The target is an oxidoreductase from an unclassified Streptomyces, possibly just one domain of it. The nanobody (VHH) was modelled against a site made of a helix, neighbouring strands and a loop lysine.

Target sequence: MRDKVVIDTCNYYAERDGHDPELDSDATTSSERIRAHTRANVVKAFNAIYWENLRDGDRPKGAPDRLAIPISGSDEDAKAVVAGLIRDIGFDPVDAGNLGQGGRKHQPGTKAYGAEMRAEELSALFHAV

Starting nanobody: QVQLVESGGGLVQVGGSLRLSCVVSGSSLFAGRVGWYRQAPGKRREMVADINTRGKTNYAGSVKGRFTISRDNAKKTSYLQMNNVKPEDTGVYYCRLENLYDYWGQGTQVTVSS

Structure prediction before any mutation:
């Protein structure tokens, strides 16, 4: 796993998954826990797009309604790999930042979660103070 | 920092062949879609060919059947093989890498002599 990119597509929901004090208190994120366990280059992606949009929402490059997919990770090369795949399948990647702070920007309960935004809109959301 | 450097440009006779190279540096992996674009004097920059992360290629109609794009991920290099060149192929050729960001090379001149 040391040189591998792992895509974490998962979400934590306390009601579904059972309460975890560190996740409930926001002391860490589920993706950071996966990284600590696997020691892989973890990229959080595909967790914030509804499956119907992932199935049907792809568009050609430059299309005005092409959806953005947020990504987070602490290794820039790993994020570049995942971003390349996101573009190949018909979506625009938007960097939310590192695995912790960035991952929090598109987890459940955020405005980015389930959003049907273009890349410009999503980027503006991530840079809002 | 990711940098793209094109090479292999020069003077080529009509009907001849030329191979362009684009080397990517500043990354441990060759990640993203690679494209070749060209700009002729007095014209806008136009797409010539691209190749995605899985090797799927697309070509402009004006070069289809004459040009071949490829990539060597181990060498972090893309190639554009230009065969049966025509005067309208003259221009500056640019390499583009698309992943999280757009990266462009500085360009290499190709001149097709009649």
């Amino acid at each position: 796993m040391r040189d591998k990119v792992v895509i974490d597509t998962c979400n934590y929901y306390a009601e579904r998954d059972g309460h975890d004090p560190e996740l409930d208190s926001d002391a860490t994120t589920s993706s950071e826990r996966i990284r600590a366990h696997t020691r892989a280059n973890v990229v959080k992606a595909f967790n914030a797009i509804y499956w119907e949009n992932l199935r049907d929402g792809d568009r050609p490059k430059g299309a005005p309604d092409r959806l953005a997919i947020p990504i987070s990770g602490s290794d820039e090369d790993a994020k570049a790999v995942v971003a390349g795949l996101i573009r190949d399948i018909g979506f625009d990647p938007v960097d939310a930042g590192n695995l912790g702070q960035g991952g929090r920007k598109h987890q459940p309960g955020t405005k980015a979660y389930g959003a049907e935004m273009r890349a410009e809109e999503l980027s503006a959301l991530f840079h809002a103070v | 920092q990711v940098q793209l450097v094109e090479s292999g440009g020069g003077l080529v006779q009509v009907g001849g062949s030329l191979r362009l190279s684009c080397v990517v540096s500043g990354s441990s992996l060759f990640a993203g879609r690679v494209g070749w674009y060209r700009q002729a004097p007095g014209k806008r920059r136009e797409m010539v060919a691209d190749i995605n992360t899985r090797g799927k290629t697309n070509y402009a109609g004006s070069v289809k059947g004459r040009f071949t794009i490829s990539r060597d991920n181990a060498k972090k290099t893309s190639y554009l093989q230009m065969n049966n060149v025509k005067p309208e192929d003259t221009g500056v050729y640019y390499c583009r890498l698309e992943n999280l960001y757009d990266y462009w090379g500085q360009g290499t001149q190709v001149t097709v002599s009649s």

Every structure and effect on binding here came from computation rather than experiment. Numbering is sequential along each chain, not an antibody scheme, and residues are the binder's unless marked as the target's.

## Candidate 1: Gly32Ser + Asn99Asp

Gly32 in CDR1 grazed target Gly84, while Asn99 in CDR3 lay against target Ala80 and hydrogen-bonded through its backbone to target Arg87. Per the model, binding moved downward from the start. No reliable pose emerged, so neither mutation could be singled out.

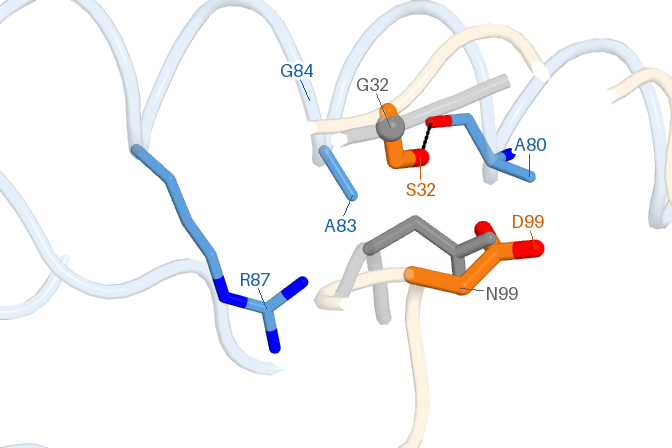
Asn99Asp and Gly32Ser (old side chains gray, new orange) near target Ala80, Gly84 and Arg87 (blue). In every panel, a dashed line is a polar contact in that particular model; the discussion ignores those that don't recur across predictions.

## Candidate 2: Ser28His + Glu98Trp + Asn99Asp + Leu100Glu

Ser28 hydrogen-bonded to target Asp77. Flanking Asn99, Glu98 salt-bridged target Lys61, and Leu100 nestled among target Ile71, Lys79, Ala83, Pro93 and Asp95. The predicted consequence was weakened binding. The pose was uncertain, but removing a salt bridge and putting charge into a partly nonpolar patch were plausible costs.

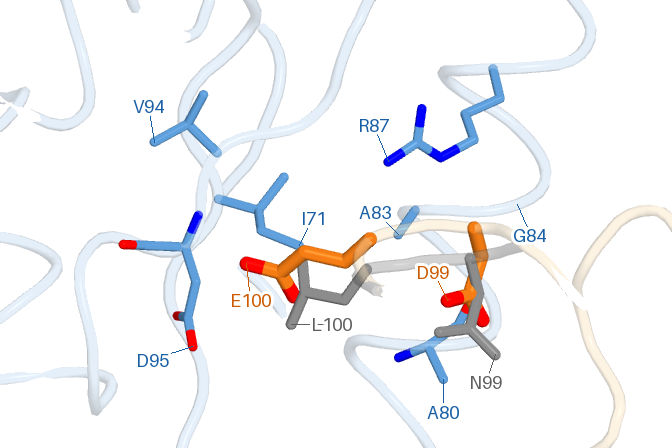
Leu100Glu and Asn99Asp, overlaid on the earlier pose, near target Ile71, Ala83, Arg87 and Asp95.

## Candidate 3: Leu29His + Ala31Trp + Arg54Tyr + Arg96Gln

Leu29 touched target Asp77 and Val81, and Ala31 touched target Ala80 and Val81. Arg54 skimmed target Asp88 and Ile89, and Arg96 sat near target Lys61. The modelled hold became looser, with no dependable structure to show why.

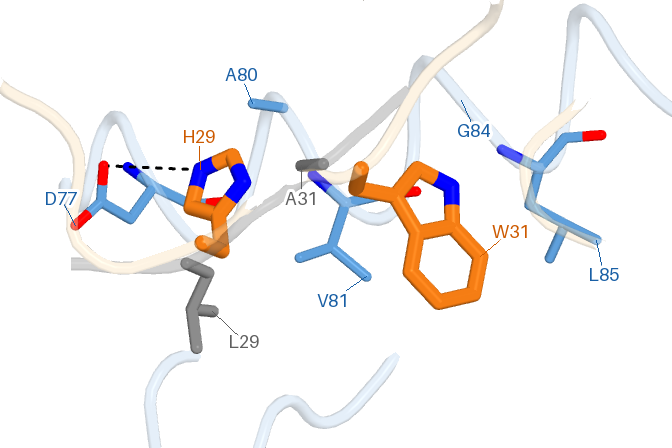
Leu29His and Ala31Trp near target Asp77, Ala80 and Val81.

## Candidate 4: Arg96Lys

Arg96 in CDR3 placed a positive charge near target Lys61, also positive. Predicted binding was enhanced by the swap, which became the running best. Lysine kept the same unfavorable charge pairing, so the contacts did not explain the gain.

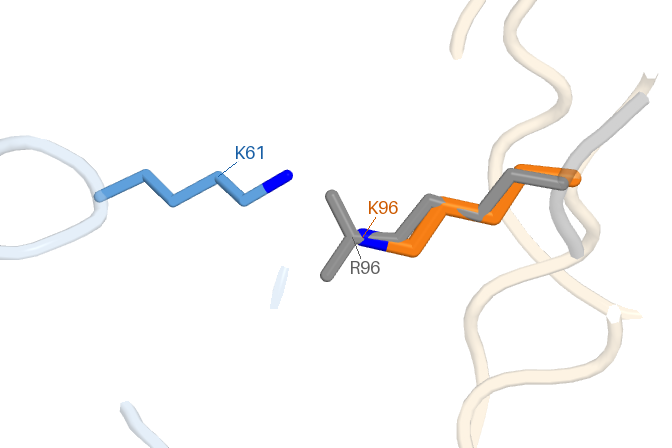
Arg96Lys beside target Lys61.

## Candidate 5: Ala31Tyr

Ala31 rested its methyl group on target Ala80 and Val81. Computed binding moved sharply downward. No trustworthy pose resulted; perhaps the loop, with its existing neighbouring residues, could not accommodate the ring.

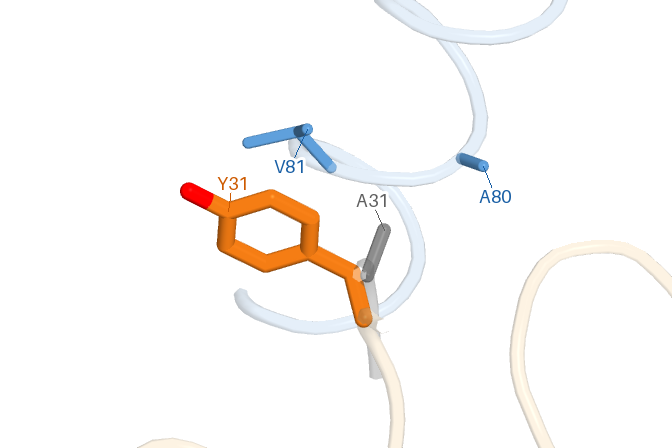
Ala31Tyr beside target Ala80 and Val81.

## Candidate 6: Ser27Asn

Ser27 in CDR1 hydrogen-bonded to target Asp77. The mutation roughly preserved predicted binding and was not kept. Asn27 only brushed that aspartate, and Ser28 lost its backbone bond to it, suggesting that these bonds contributed little.

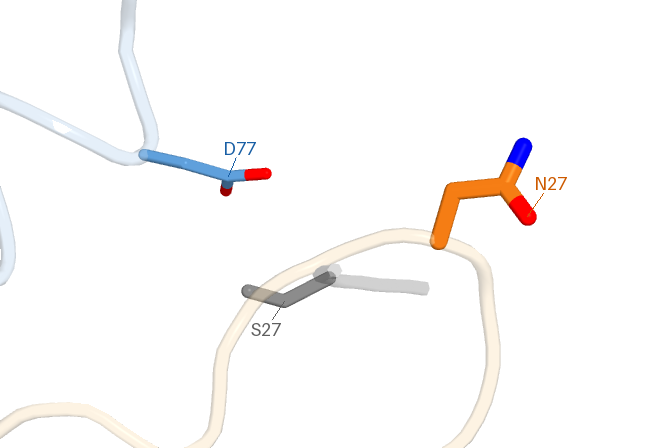
Ser27Asn beside target Asp77.

## Candidate 7: Arg33His + Arg54Ile

Arg33 in CDR1 sat near the like charge of target Lys61, and Arg54 in CDR2 skimmed target Asp88 and Ile89. The modelled hold tightened, and both mutations joined the running best.

His33 settled against target Arg87 and Asp88, hydrogen-bonding to the aspartate's side chain and backbone, while Ile54 hardly reached the target. Glu98 gained contact with target Arg87, and Lys96 no longer crowded target Lys61. Trading repulsion for hydrogen bonds probably helped, though neither mutation was tested alone.

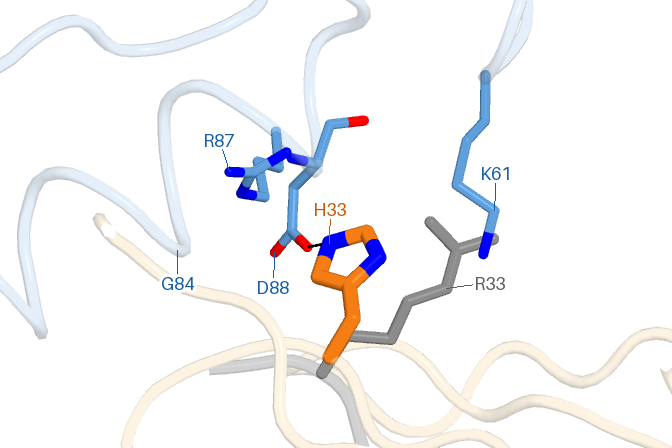
Arg33His among target Lys61, Arg87 and Asp88.

## Candidate 8: Leu29Phe + His33Arg + Asp50Trp + Thr53Pro

Leu29 touched target Asp77, and Asp50 salt-bridged target Lys61. His33 and Thr53 both hydrogen-bonded to target Asp88. Expected binding was greatly diminished. No clear pose emerged, but likely costs were that tryptophan cannot form a salt bridge and proline lacks both a hydroxyl and a backbone NH.

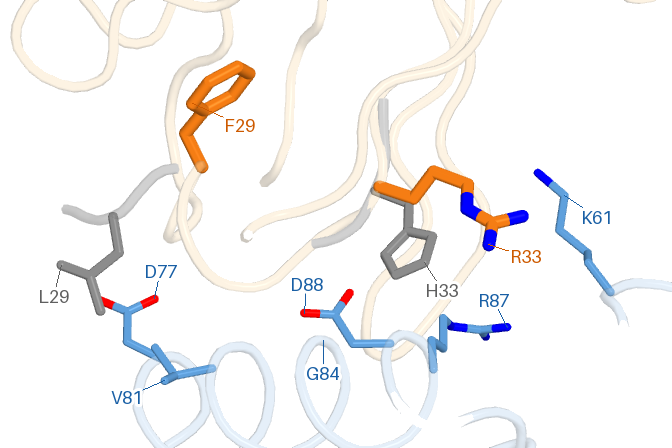
His33Arg and Leu29Phe, overlaid on the earlier pose, near target Lys61, Asp77 and Asp88.

## Candidate 9: Thr53His

Thr53 in CDR2 fitted against target Gly84 and Asp88, bonding to the latter through both backbone and hydroxyl. Per the model, binding fell steeply. The pose was unresolved; an imidazole probably could not reproduce threonine's compact geometry against the helix.

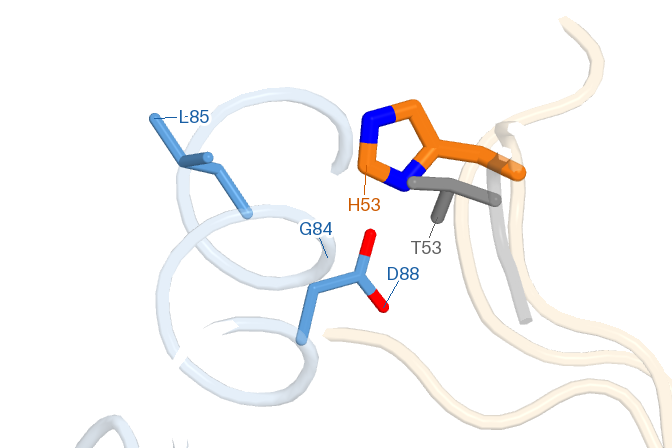
Thr53His near target Gly84, Leu85 and Asp88.

## Candidate 10: Thr53Tyr

The same threonine, gripping target Asp88, was exchanged for another hydroxyl-bearing residue. The predicted consequence was severely weakened binding, without a reliable pose. Tyrosine carries its hydroxyl much farther out, so size and reach likely mattered here.

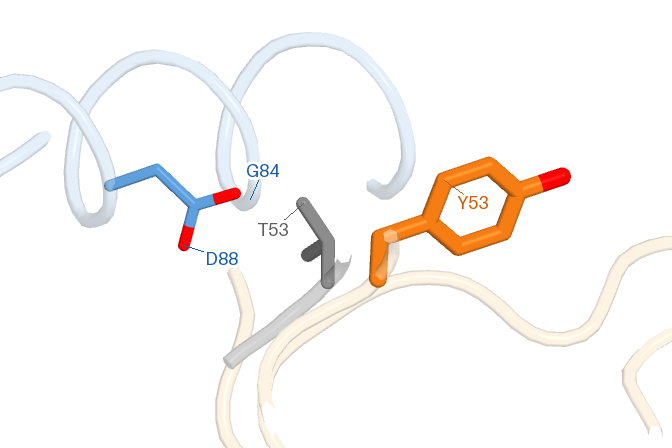
Thr53Tyr near target Gly84 and Asp88.

## Candidate 11: Ser28Thr + Leu29Phe + Ala31Tyr + Asn58Asp

Ser28 and Leu29 contacted target Asp77, Ala31 lay on target Ala80 and Val81, and Asn58 in CDR2 had no stable target partner. The computed hold became far tighter, and all four mutations entered the running best.

Only Tyr31 touched the target consistently, covering the same two residues as alanine. His33 gained a hydrogen bond to target Lys61, Asn99 gained one to the backbone of target Ala80, and Leu100 regained target Pro93. Ser27 released target Asp77, and His33 and Thr53 lost some packing. Since Ala31Tyr alone had fared badly, its companions may have let the loop reseat around the ring.

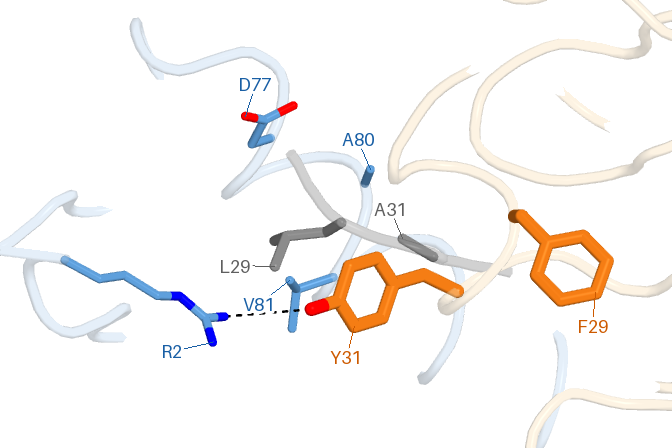
Ala31Tyr and Leu29Phe near target Asp77, Ala80 and Val81.

## Candidate 12: Asn99Phe

Asn99 bonded through its side chain to the backbone of target Ala80, and through its own backbone to target Arg87. Predicted binding was heavily diminished. No convincing pose remained, plausibly because a phenyl ring is bulky and cannot replace the amide's hydrogen bond.

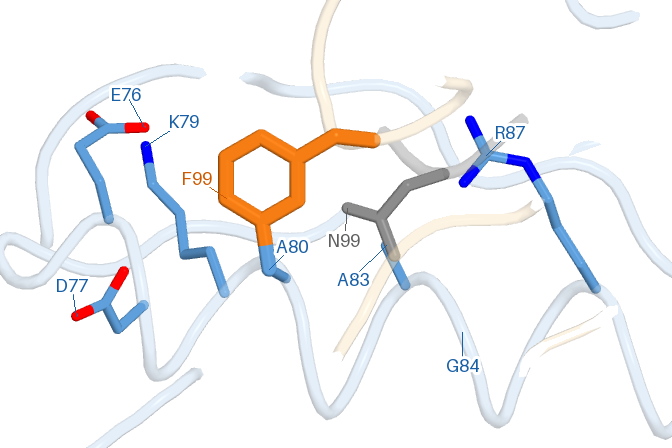
Asn99Phe near target Ala80, Ala83 and Arg87.

## Candidate 13: Ile54Leu

Ile54 made only glancing contact with target Asp88. Modelled binding moved neither up nor down appreciably, and isoleucine stayed. Leucine was equally peripheral, which probably made the different branching unimportant.

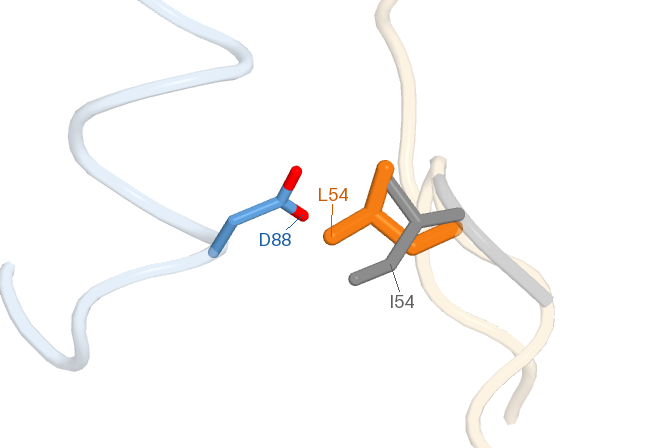
Ile54Leu beside target Asp88.

## Candidate 14: Leu100His

Leu100 sat between helix and strand, touching target Lys79, Ala83, Pro93 and Asp95. The computed result was much weaker binding. The pose was uncertain, but a flat, polar ring likely suited this patch poorly, consistent with the earlier candidate containing Leu100Glu.

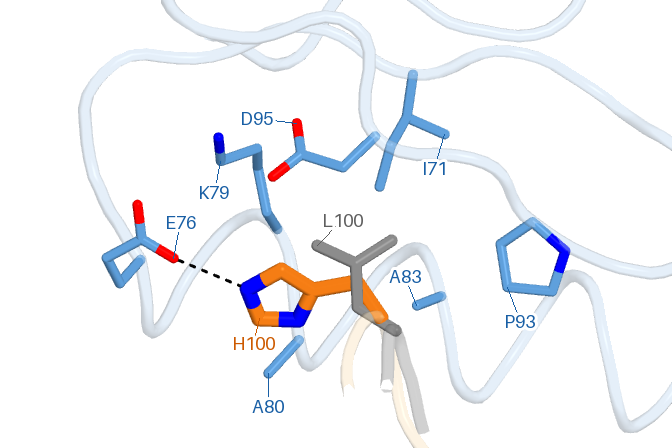
Leu100His among target Lys79, Ala83, Pro93 and Asp95.

## Candidate 15: His33Asp

His33 hydrogen-bonded to target Lys61 and Asp88 and leaned on target Arg87. The predicted hold was about as tight as before, and histidine stayed. Asp33 salt-bridged target Lys61 but approached the negative target Asp88, with which Thr53 lost its packing and backbone bond. The gains and losses may have cancelled.

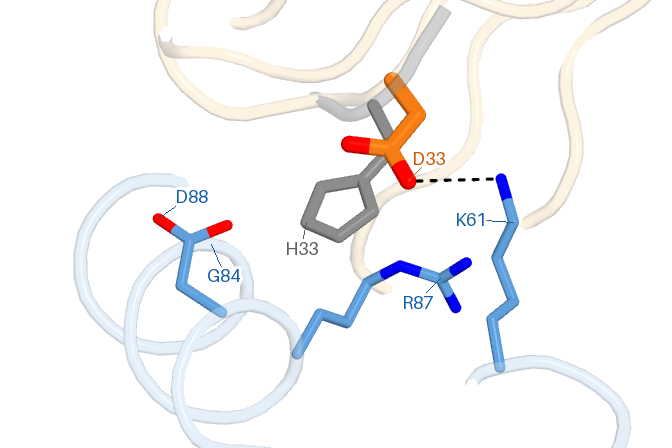
His33Asp among target Lys61, Arg87 and Asp88.

## Candidate 16: Tyr31Leu + Asp102Tyr

Tyr31 covered target Ala80 and Val81, while Asp102 in CDR3 salt-bridged target Arg87. Expected binding was greatly diminished. Leu31 kept only target Val81, and Tyr102 touched the arginine without pairing its charge. Despite some added packing elsewhere, the hydrogen bonds gained in candidate 11 disappeared. Lost polar contacts probably hurt, though either mutation could have been responsible.

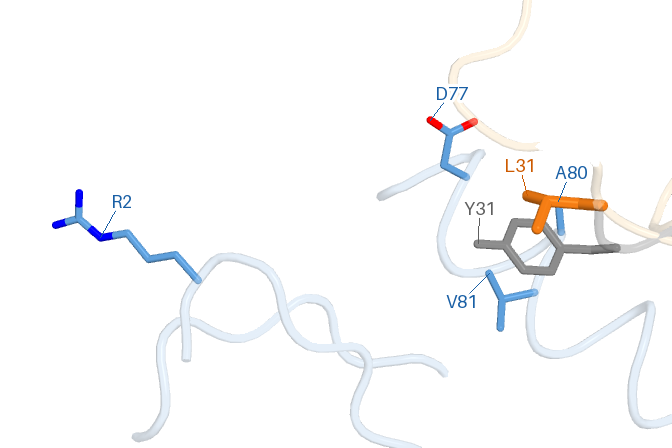
Tyr31Leu near target Asp77, Ala80 and Val81.

## Candidate 17: Tyr31Trp + Glu98Asn

Tyr31 lay on target Ala80 and Val81, and Glu98 salt-bridged target Lys61 while touching target Arg87. Per the model, binding dropped far below the running best. Trp31 retained only target Val81, and Asn98 hydrogen-bonded to both basic residues. Asp102 lost its salt bridge, and Tyr101 its packing against target Asp95. Neutral hydrogen bonds may have been poor substitutes for charge pairs, but the two mutations were not separated.

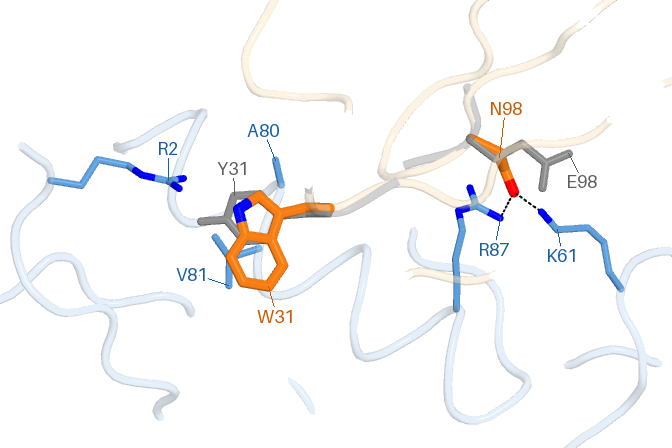
Tyr31Trp and Glu98Asn near target Lys61, Val81 and Arg87.

## The overall best design

Candidate 11 finished best, carrying Ser28Thr + Leu29Phe + Ala31Tyr + Arg33His + Arg54Ile + Asn58Asp + Arg96Lys. Its predicted binding was far better than the start's, with moderate confidence in the modelled interface.

Final nanobody: QVQLVESGGGLVQVGGSLRLSCVVSGSTFFYGHVGWYRQAPGKRREMVADINTIGKTDYAGSVKGRFTISRDNAKKTSYLQMNNVKPEDTGVYYCKLENLYDYWGQGTQVTVSS

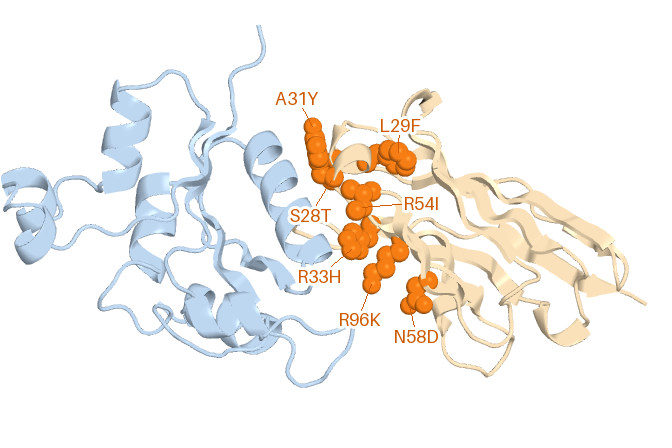
The final complex, with the target pale blue, the binder pale orange and side chains differing from the start as orange spheres.

The predictions favored a binder that matched this site's mixed charges: acidic Asp50 and Glu98 toward target Lys61, Asp102 toward target Arg87, and Tyr101 hydrogen-bonding to target Asp95. At position 33, between target Lys61 and Asp88, histidine and aspartate served similarly. Along the helix, the favored residues were compact and polar, Thr53 at target Asp88 and Asn99 at target Ala80, with aliphatic Leu100 against target Ala83 and Pro93. Tyr31 suited target Ala80 and Val81 only alongside other mutations, while positions 27 and 54 tolerated conservative swaps.

The predictions argued most directly against rings at 53 or 99 and histidine at 100. Less directly, since other mutations came along, they argued against removing the acids or crowding target Lys61 with positive charge.